Design review of a minibinder against a MazG domain protein

The target was a MazG nucleotide pyrophosphohydrolase domain-containing protein from Coprobacillaceae.

Target sequence: MDAHKRRKVRNIFDAIIWNAPELEKICKVWGNQHMLTIAMEECAELIQAVSKIKRNGSNPVDGEHLAEETADVLICICELFLMGYLNVDKTAKIFKEKVKRSMQRTQDYVKQLEEEAKYNGDL

Starting binder sequence: SNIYMDVELIAGIIFKALQVIGEYVKAKKKGGDEDEDFENMLENGDKAFDEFMDEFEKEEKAEQ

The predicted pose of the binder on its target:
């Protein structure tokens, strides 16, 4: 792996690590019920940002807005772990299983399309 | 340089960071010096990052 790619990956890691004390303090000051409400609101804002991309296509203004709402949702996810609502090891295991299942479904769909192309070509 | 990053790499490093901050929170709950707990988190993070990246690079080479 080249040094540039490794540094970009490190920046993602550091963004979580270096902000953890502050995010924990935010959760403790506001309380879990408030932070859960915020998480719901940020998810809705992300849905709106995605909807704008879908309607308008890729563009710099909507792309910047999408990045902002994506960052807000990532913060909320970190806060769910810090508040103790999520187990990291369990969530990581589920994530890997869901990616594997999604790849299997995708491979099956590709095979279905290939079989349909055979029948259409025979006709 | 490639600006695209593998989803497995990004997801894996995020989960590693979350594991490290989870251990930090557990250490704080037991009491002690906050500055020491933070420094331990940074040290554990450096080790966890290097270990994850080394393992990921070994797996990439094995697939080629």
């Amino acid at each position: 792996m080249d040094a540039h790619k490794r540094r970009k990956v490190r920046n993602i890691f550091d963004a979580i690590i270096w902000n953890a004390p502050e995010l924990e303090k935010i959760c403790k000051v506001w309380g879990n019920q408030h932070m859960l409400t915020i998480a719901m609101e940020e998810c809705a804002e992300l849905i709106q940002a995605v909807s704008k991309i879908k309607r308008n296509g890729s563009n710099p203004v909507d792309g910047e807005h999408l990045a902002e709402e994506t960052a807000d949702v990532l913060i909320c996810i970190c806060e769910l772990f810090l508040m103790g609502y999520l187990n990291v090891d369990k969530t990581a295991k589920i994530f890997k299983e869901k990616v594997k299942r999604s790849m299997q479904r995708t491979q099956d769909y590709v095979k279905q399309l290939e079989e349909e192309a055979k029948y259409n070509g025979d006709l | 340089s490639n600006i695209y990053m593998d989803v497995e790499l990004i997801a894996g490093i995020i989960f590693k960071a979350l594991q490290v901050i989870g251990e930090y929170v557990k250490a704080k709950k037991k009491g002690g010096d906050e500055d020491e707990d933070f420094e331990n988190m940074l040290e554990n993070g450096d080790k966890a990052f290097d270990e994850f990246m080394d393992e990921f690079e070994k797996e990439e080479k094995a697939e080629q």

All structures, and the effect of every sequence change, were computed predictions rather than measurements.

1. The Ser1 to Leu change was predicted to be neutral for binding. This residue sat in a loop at the binder's N-terminus, where neither side chain made lasting contact with the target. The starting design remained the current lead.

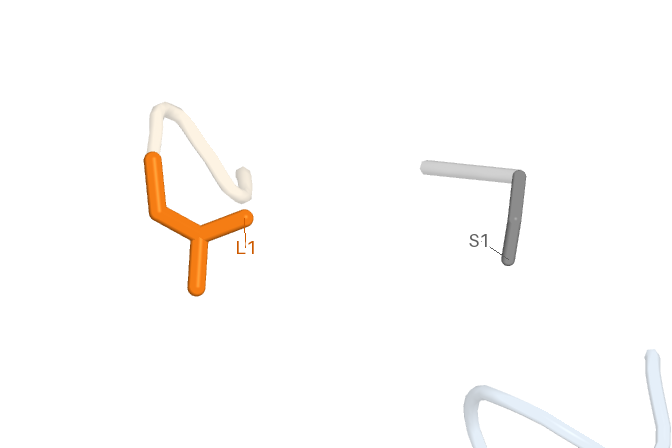
Ser1 (gray) to Leu (orange), with the old binder overlaid on the new pose and no target residue (otherwise blue) near enough to draw. Here and below, any dashes link polar atoms that lie close in one sampled model; the text counts only contacts that most of the models share.

2. The Phe49 to Ile variant's affinity was estimated to be far lower than that of the current lead. From the binder's second helix, the ring had rested against target Arg6, Val9, Arg10 and Phe13, whereas Ile reached only Arg10 and Phe13. New salt bridges from binder Asp50 and Asp54 to those arginines did not compensate, suggesting that this patch needed a broad ring to cover it. Phe49 stayed.

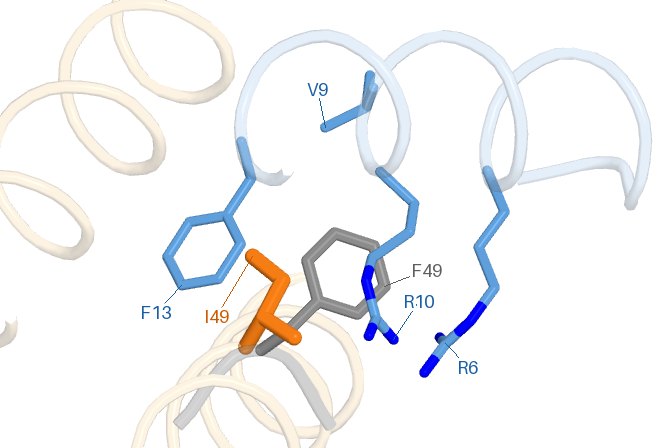
Phe49 to Ile, with target Arg6, Val9, Arg10 and Phe13.

3. Ala17 to Arg together with Gln19 to Asn made for a far worse predicted binder. On the binder's first helix, Ala17 had nestled among target Phe13, Ile16 and Ile17, while Gln19 touched target Val88 and hydrogen-bonded to Asp89. The variant could not be placed reliably, so its contacts were unknown. A long, charged side chain in alanine's hydrophobic niche was a plausible cause, though untested alone. Both changes were dropped.

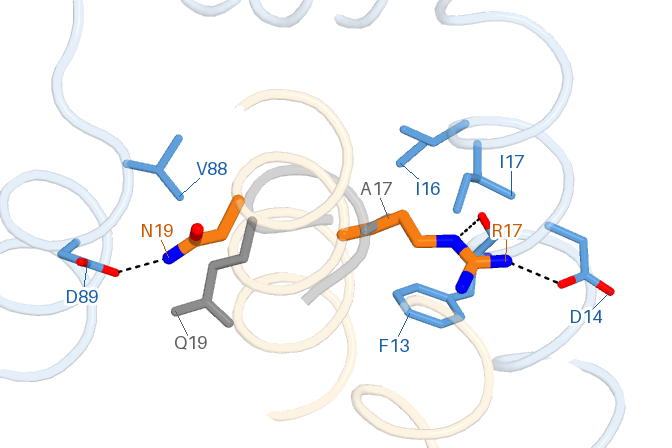
Ala17 to Arg and Gln19 to Asn, with target Phe13, Ile16, Ile17, Val88 and Asp89.

4. Versus the current lead, the Asp50 to Asn variant was expected to be an equally good binder. A salt bridge from the binder's second helix to target Arg6 became a hydrogen bond, so a neutral polar partner apparently sufficed. The change was not kept.

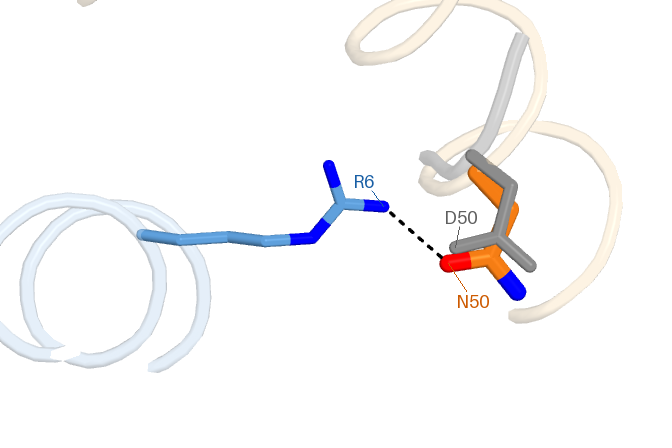
Asp50 to Asn, beside target Arg6.

5. Changing Leu18 to Arg and Leu42 to Lys was predicted to hurt binding. Like the leucines before them, Arg18 lay against target Cys78, Phe81 and Val88, and Lys42 against target Trp18. Elsewhere, binder Ile21 lost target Leu82, and binder Asp46 came near the like charge of target Asp14. Placing charges on hydrophobic surfaces was probably costly, but the two effects could not be separated. Both leucines stayed.

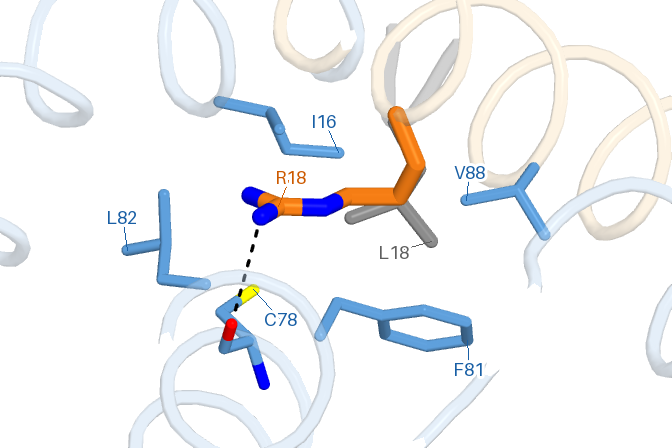
Leu18 to Arg, with target Ile16, Cys78, Phe81, Leu82 and Val88.

6. The Val25 to Gln variant's affinity was estimated to be higher than that of the current lead. Valine, on the binder's first helix, had only grazed target Glu24 and Leu82. The longer glutamine lay against Glu24 and hydrogen-bonded both to it and to the backbone of Leu82. These polar contacts seemed to outweigh the loss of contact between binder Ile21 and target Leu82. This variant became the current lead.

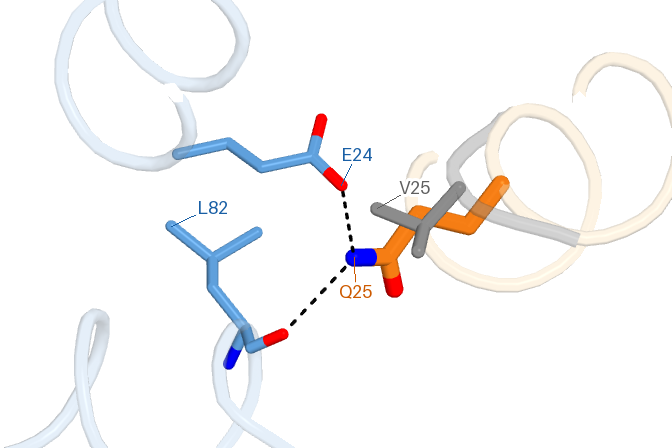
Val25 to Gln, with target Glu24 and Leu82.

7. Against the target, Phe15 to Arg made for a far worse predicted binder. The ring, midway along the binder's first helix, had covered target Val88, Thr91, Ala92 and Phe95. Arginine kept Val88 and formed a salt bridge with target Asp89, but left the rest of that patch. Binder Tyr4 and Ile10 also lost contacts, while binder Glu8 shifted from target Val99 to Lys96. Charge pairing appeared a poor substitute for aromatic packing, and Phe15 stayed.

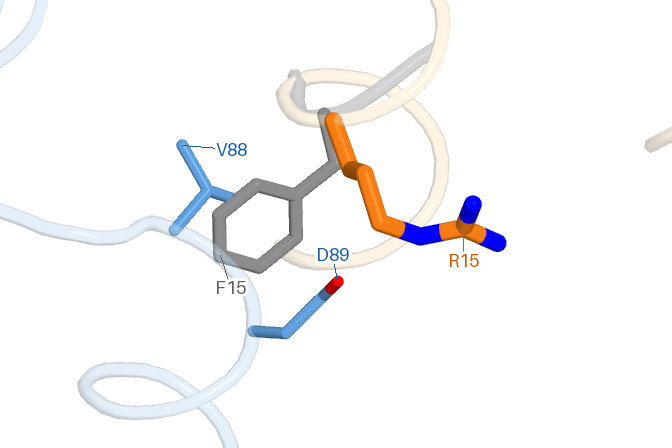
Phe15 to Arg, with target Val88 and Asp89 and the old binder overlaid on the new pose.

8. Versus the current lead, the Gln19 to Glu variant was predicted to bind about equally well. It gave up contact with target Val88 and the hydrogen bond to target Asp89, and set a negative charge near that aspartate. The contacts did not explain why this was tolerated. The lead kept Gln19.

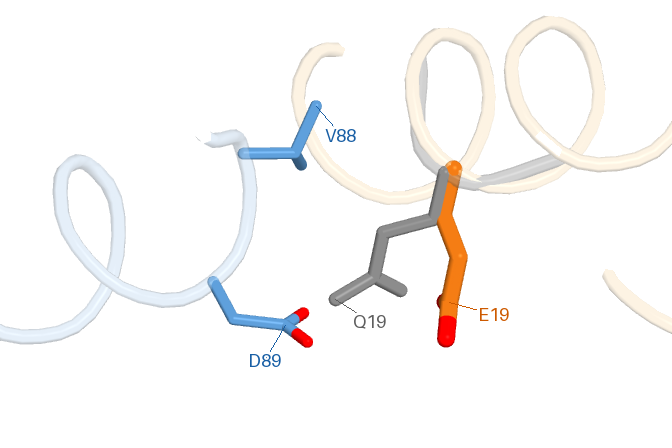
Gln19 to Glu, with target Val88 and Asp89.

9. The Leu18 to Val change was computed to hurt binding. The shorter side chain still met target Phe81 and Val88 but no longer reached Cys78, and binder Gln25 stopped resting against target Glu24. Hydrophobic character alone seemed insufficient here: leucine's reach, and perhaps its greater preference for helices, probably mattered too. The change was dropped.

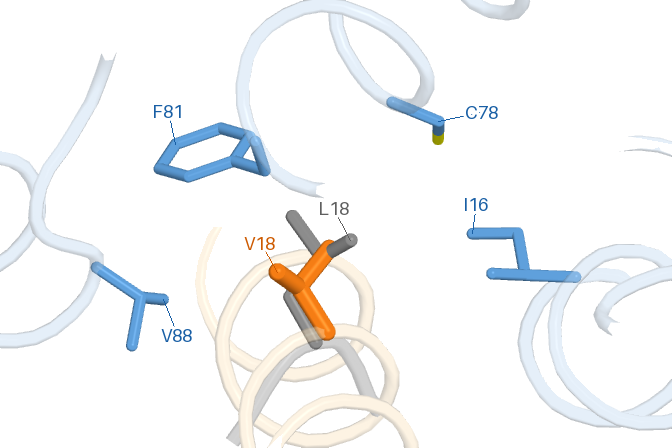
Leu18 to Val, with target Ile16, Cys78, Phe81 and Val88.

10. With Leu9 to Glu and Phe15 to Arg, affinity was estimated to be far below that of the current lead. Glu9 kept leucine's contact with target Met1, lost target Val9 and formed a salt bridge with target Lys5. Arg15 again traded target Thr91, Ala92 and Phe95 for a salt bridge with Asp89. Arg15 alone had caused a large drop in round 7, so the effect of Glu9 remained unclear. Neither was kept.

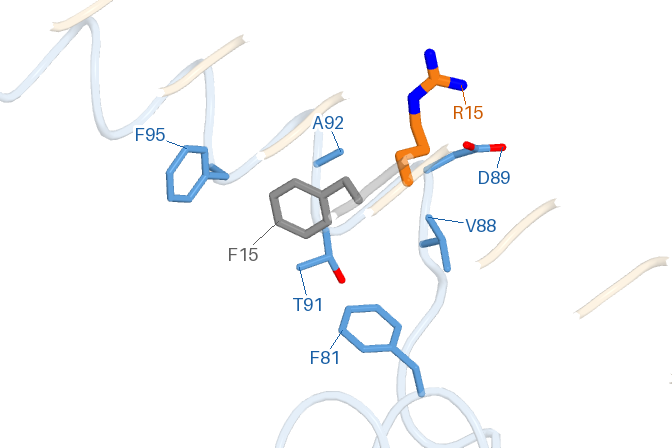
Phe15 to Arg, with target Phe81, Val88, Asp89, Thr91, Ala92 and Phe95.

11. Ile13 to Val together with Met41 to Tyr made for a better predicted binder. Val13 preserved isoleucine's contacts with target Val9 and Phe13. On the binder's second helix, Met41 had only brushed target Ile17, whereas tyrosine lay against target Ile17 and Pro21 and hydrogen-bonded to the Ile17 backbone. Binder Ile21 meanwhile lost target Ile16 and Ile17. Tyrosine's ring and hydroxyl offered a possible explanation, but neither change was tested alone. Both entered the current lead.

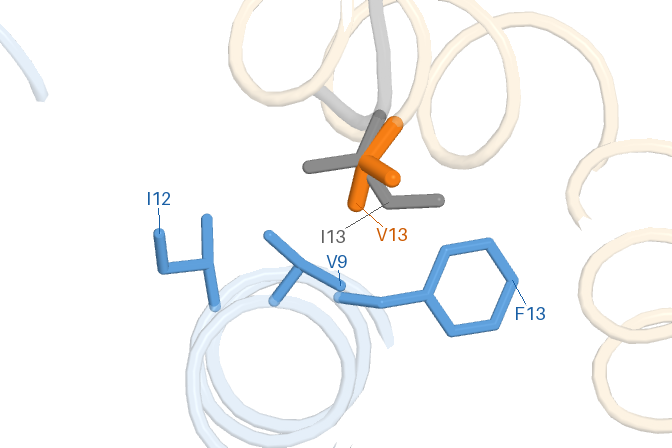
Ile13 to Val, with target Val9, Ile12 and Phe13.

12. Versus the current lead, the Gly45 to Ala variant was expected to bind about as well. Glycine, on the binder's second helix, had scarcely reached target Phe13, and the added methyl group met both target Phe13 and Ile17. Binder Tyr24 and Tyr41 lost target Pro21, however, which may have offset the gain. Gly45 stayed.

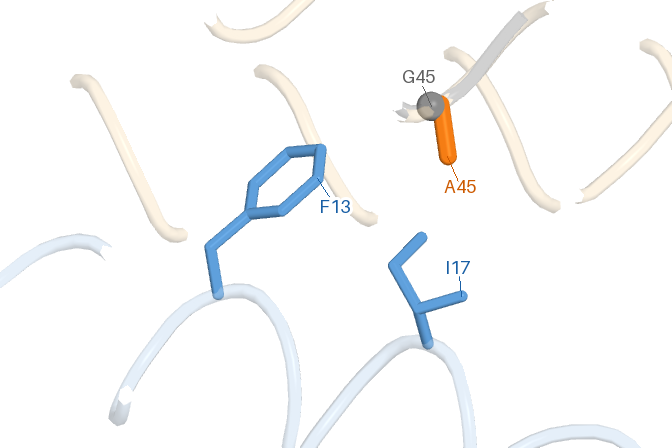
Gly45 to Ala, with target Phe13 and Ile17.

13. Changing Ile14 to Glu and Ala17 to Thr was predicted to hurt binding severely. Ile14 had touched target Ile12 and Ile16, and glutamate retained only Ile16. Thr17 kept alanine's neighbors, target Phe13, Ile16 and Ile17, but brought them extra bulk and a hydroxyl. Burying polar groups on this hydrophobic face was the likely cost, though either change could have been responsible. Both were dropped.

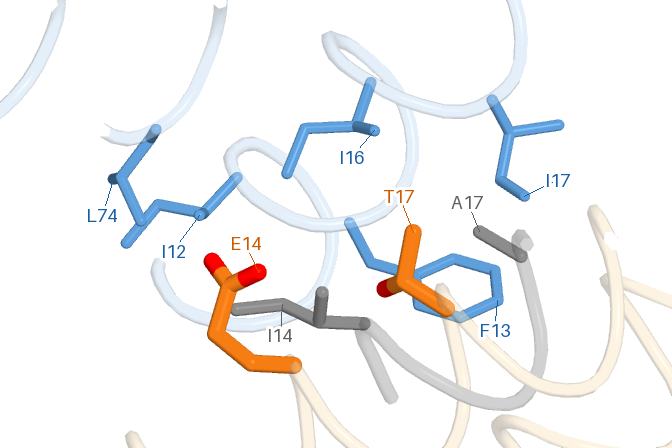
Ile14 to Glu and Ala17 to Thr, with target Ile12, Phe13, Ile16, Ile17 and Leu74.

14. The Lys28 to Arg variant's affinity was estimated to be close to that of the current lead. Late in the binder's first helix, lysine had formed a salt bridge with target Glu24 while sitting near the target's own Lys28. Arginine made no persistent contact, so losing an attraction and a repulsion together may have balanced out. The lead was unchanged.

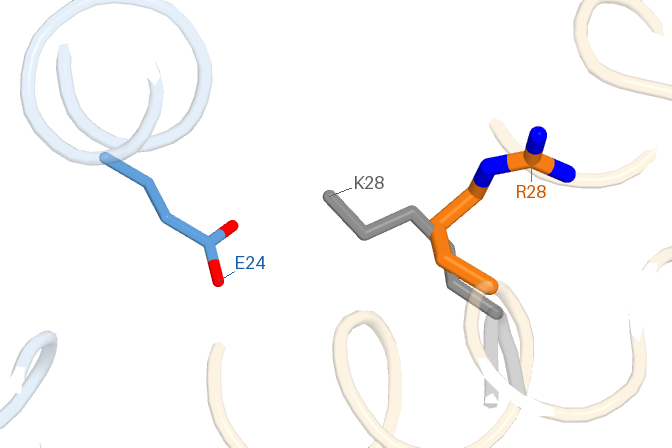
Lys28 to Arg, with target Glu24.

15. Against the target, Ile21 to Val made for a better predicted binder. Both side chains touched target Ala20 from the binder's first helix, and removing a methyl group altered nothing else in the contacts, leaving the gain unexplained. Val21 was carried into the current lead.

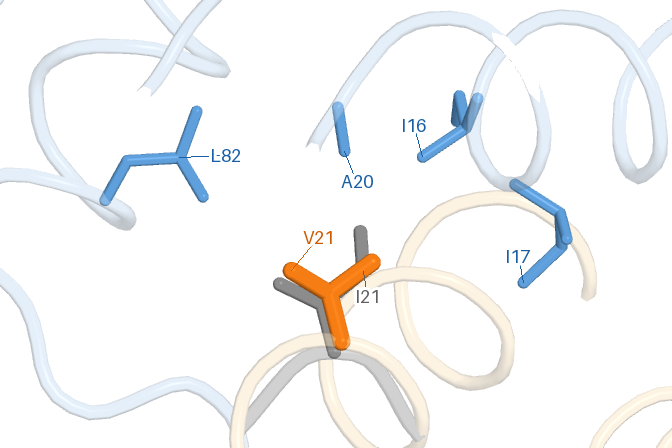
Ile21 to Val, with target Ile16, Ile17, Ala20 and Leu82.

16. Versus the current lead, the Gly45 to Val variant was predicted to be the weaker binder. Like alanine in round 12, valine reached target Phe13 and Ile17. This time binder Phe38, Met53 and Glu57 lost their packing against target Trp18, Val9 and Met1, respectively. The gap seemed able to take a methyl group, while a branched side chain may have nudged the second helix away. Glycine was retained.

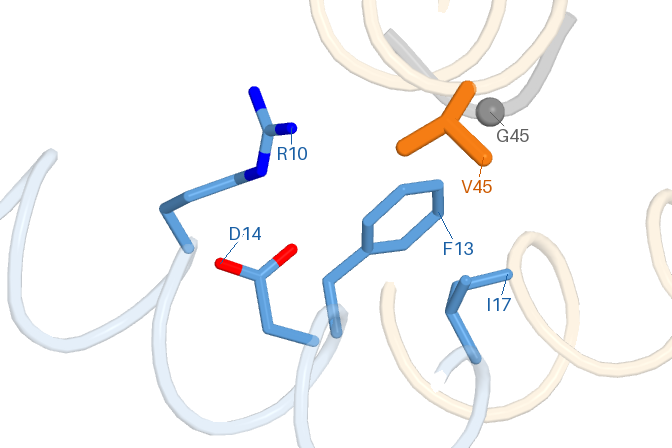
Gly45 to Val, with target Arg10, Phe13, Asp14 and Ile17.

17. Changing Glu8 to Asp and Phe15 to Gly was computed to hurt binding greatly. Glu8 had only skimmed target Val99, and Asp8 formed a salt bridge with target Lys96. Gly15 lost target Thr91, Ala92 and Phe95 and hardly reached Val88. Removing the ring, and possibly loosening the helix, fitted the earlier losses at position 15, although this round did not isolate that change. Neither was kept.

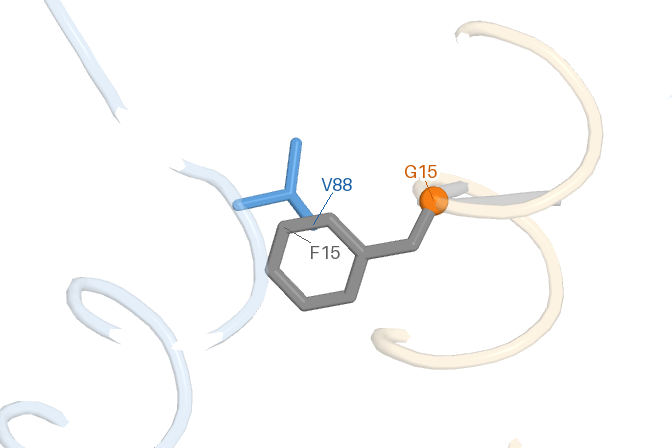
Phe15 to Gly, with target Val88 and the old binder overlaid on the new pose.

18. The Val21 to Phe variant's affinity was estimated to be near that of the current lead. The ring kept target Ala20 and added target Pro21, Glu24 and Leu82, with no evident benefit. Since valine had outperformed isoleucine and phenylalanine matched valine, size alone could not explain this position. Val21 stayed.

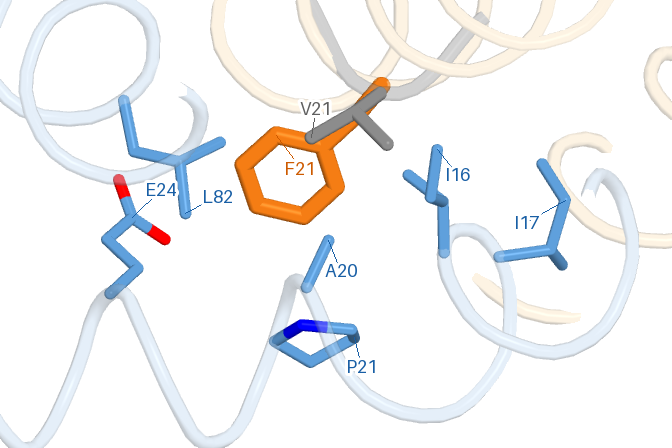
Val21 to Phe, with target Ile16, Ile17, Ala20, Pro21, Glu24 and Leu82.

19. Tyr4 to Phe made for essentially unchanged predicted binding. Near the start of the binder's first helix, tyrosine had touched target Val99 and Met103, while phenylalanine met only Met103. The hydroxyl and the Val99 contact therefore seemed to contribute little. The change was not kept.

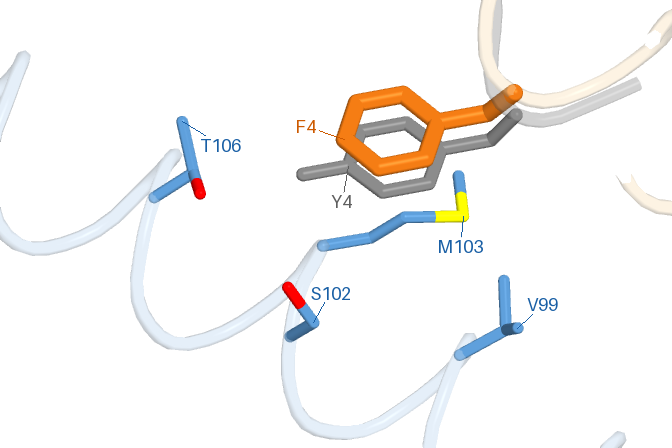
Tyr4 to Phe, with target Val99, Ser102, Met103 and Thr106.

The best design overall was the lead from round 15, which carried Ile13 to Val, Ile21 to Val, Val25 to Gln and Met41 to Tyr. It was predicted to bind far better than the starting design, with a confidently modelled interface.

Final binder sequence: SNIYMDVELIAGVIFKALQVVGEYQKAKKKGGDEDEDFENYLENGDKAFDEFMDEFEKEEKAEQ

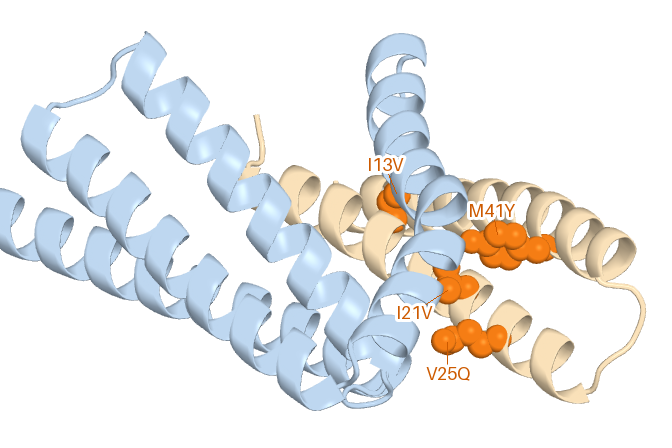
The final complex, with the target pale blue, the binder pale orange and side chains that differ from the start as orange spheres.

The predictions favored a binder that covered the target's hydrophobic surfaces with both helices. The clearest anchors were binder Phe15, over target Val88, Thr91, Ala92 and Phe95, and binder Phe49, over target Arg6, Val9, Arg10 and Phe13. Binder position 18 preferred leucine's hydrophobic reach beside target Phe81 and Val88. Paired changes also suggested keeping binder position 14 hydrophobic and position 17 small and nonpolar, facing target Ile16 and its neighbors.

Around that core, the predictions favored Gln25 on the binder, hydrogen-bonding to target Glu24 and the Leu82 backbone, and the binder pair of Val13 and Tyr41, with the tyrosine reaching the backbone of target Ile17. Valine or phenylalanine suited binder position 21, and positions 1, 4, 19, 28 and 50 tolerated the single changes tried. The predictions argued against shrinking the anchors, putting charges on the hydrophobic face, placing a branched residue at binder position 45, or trading aromatic packing for salt bridges.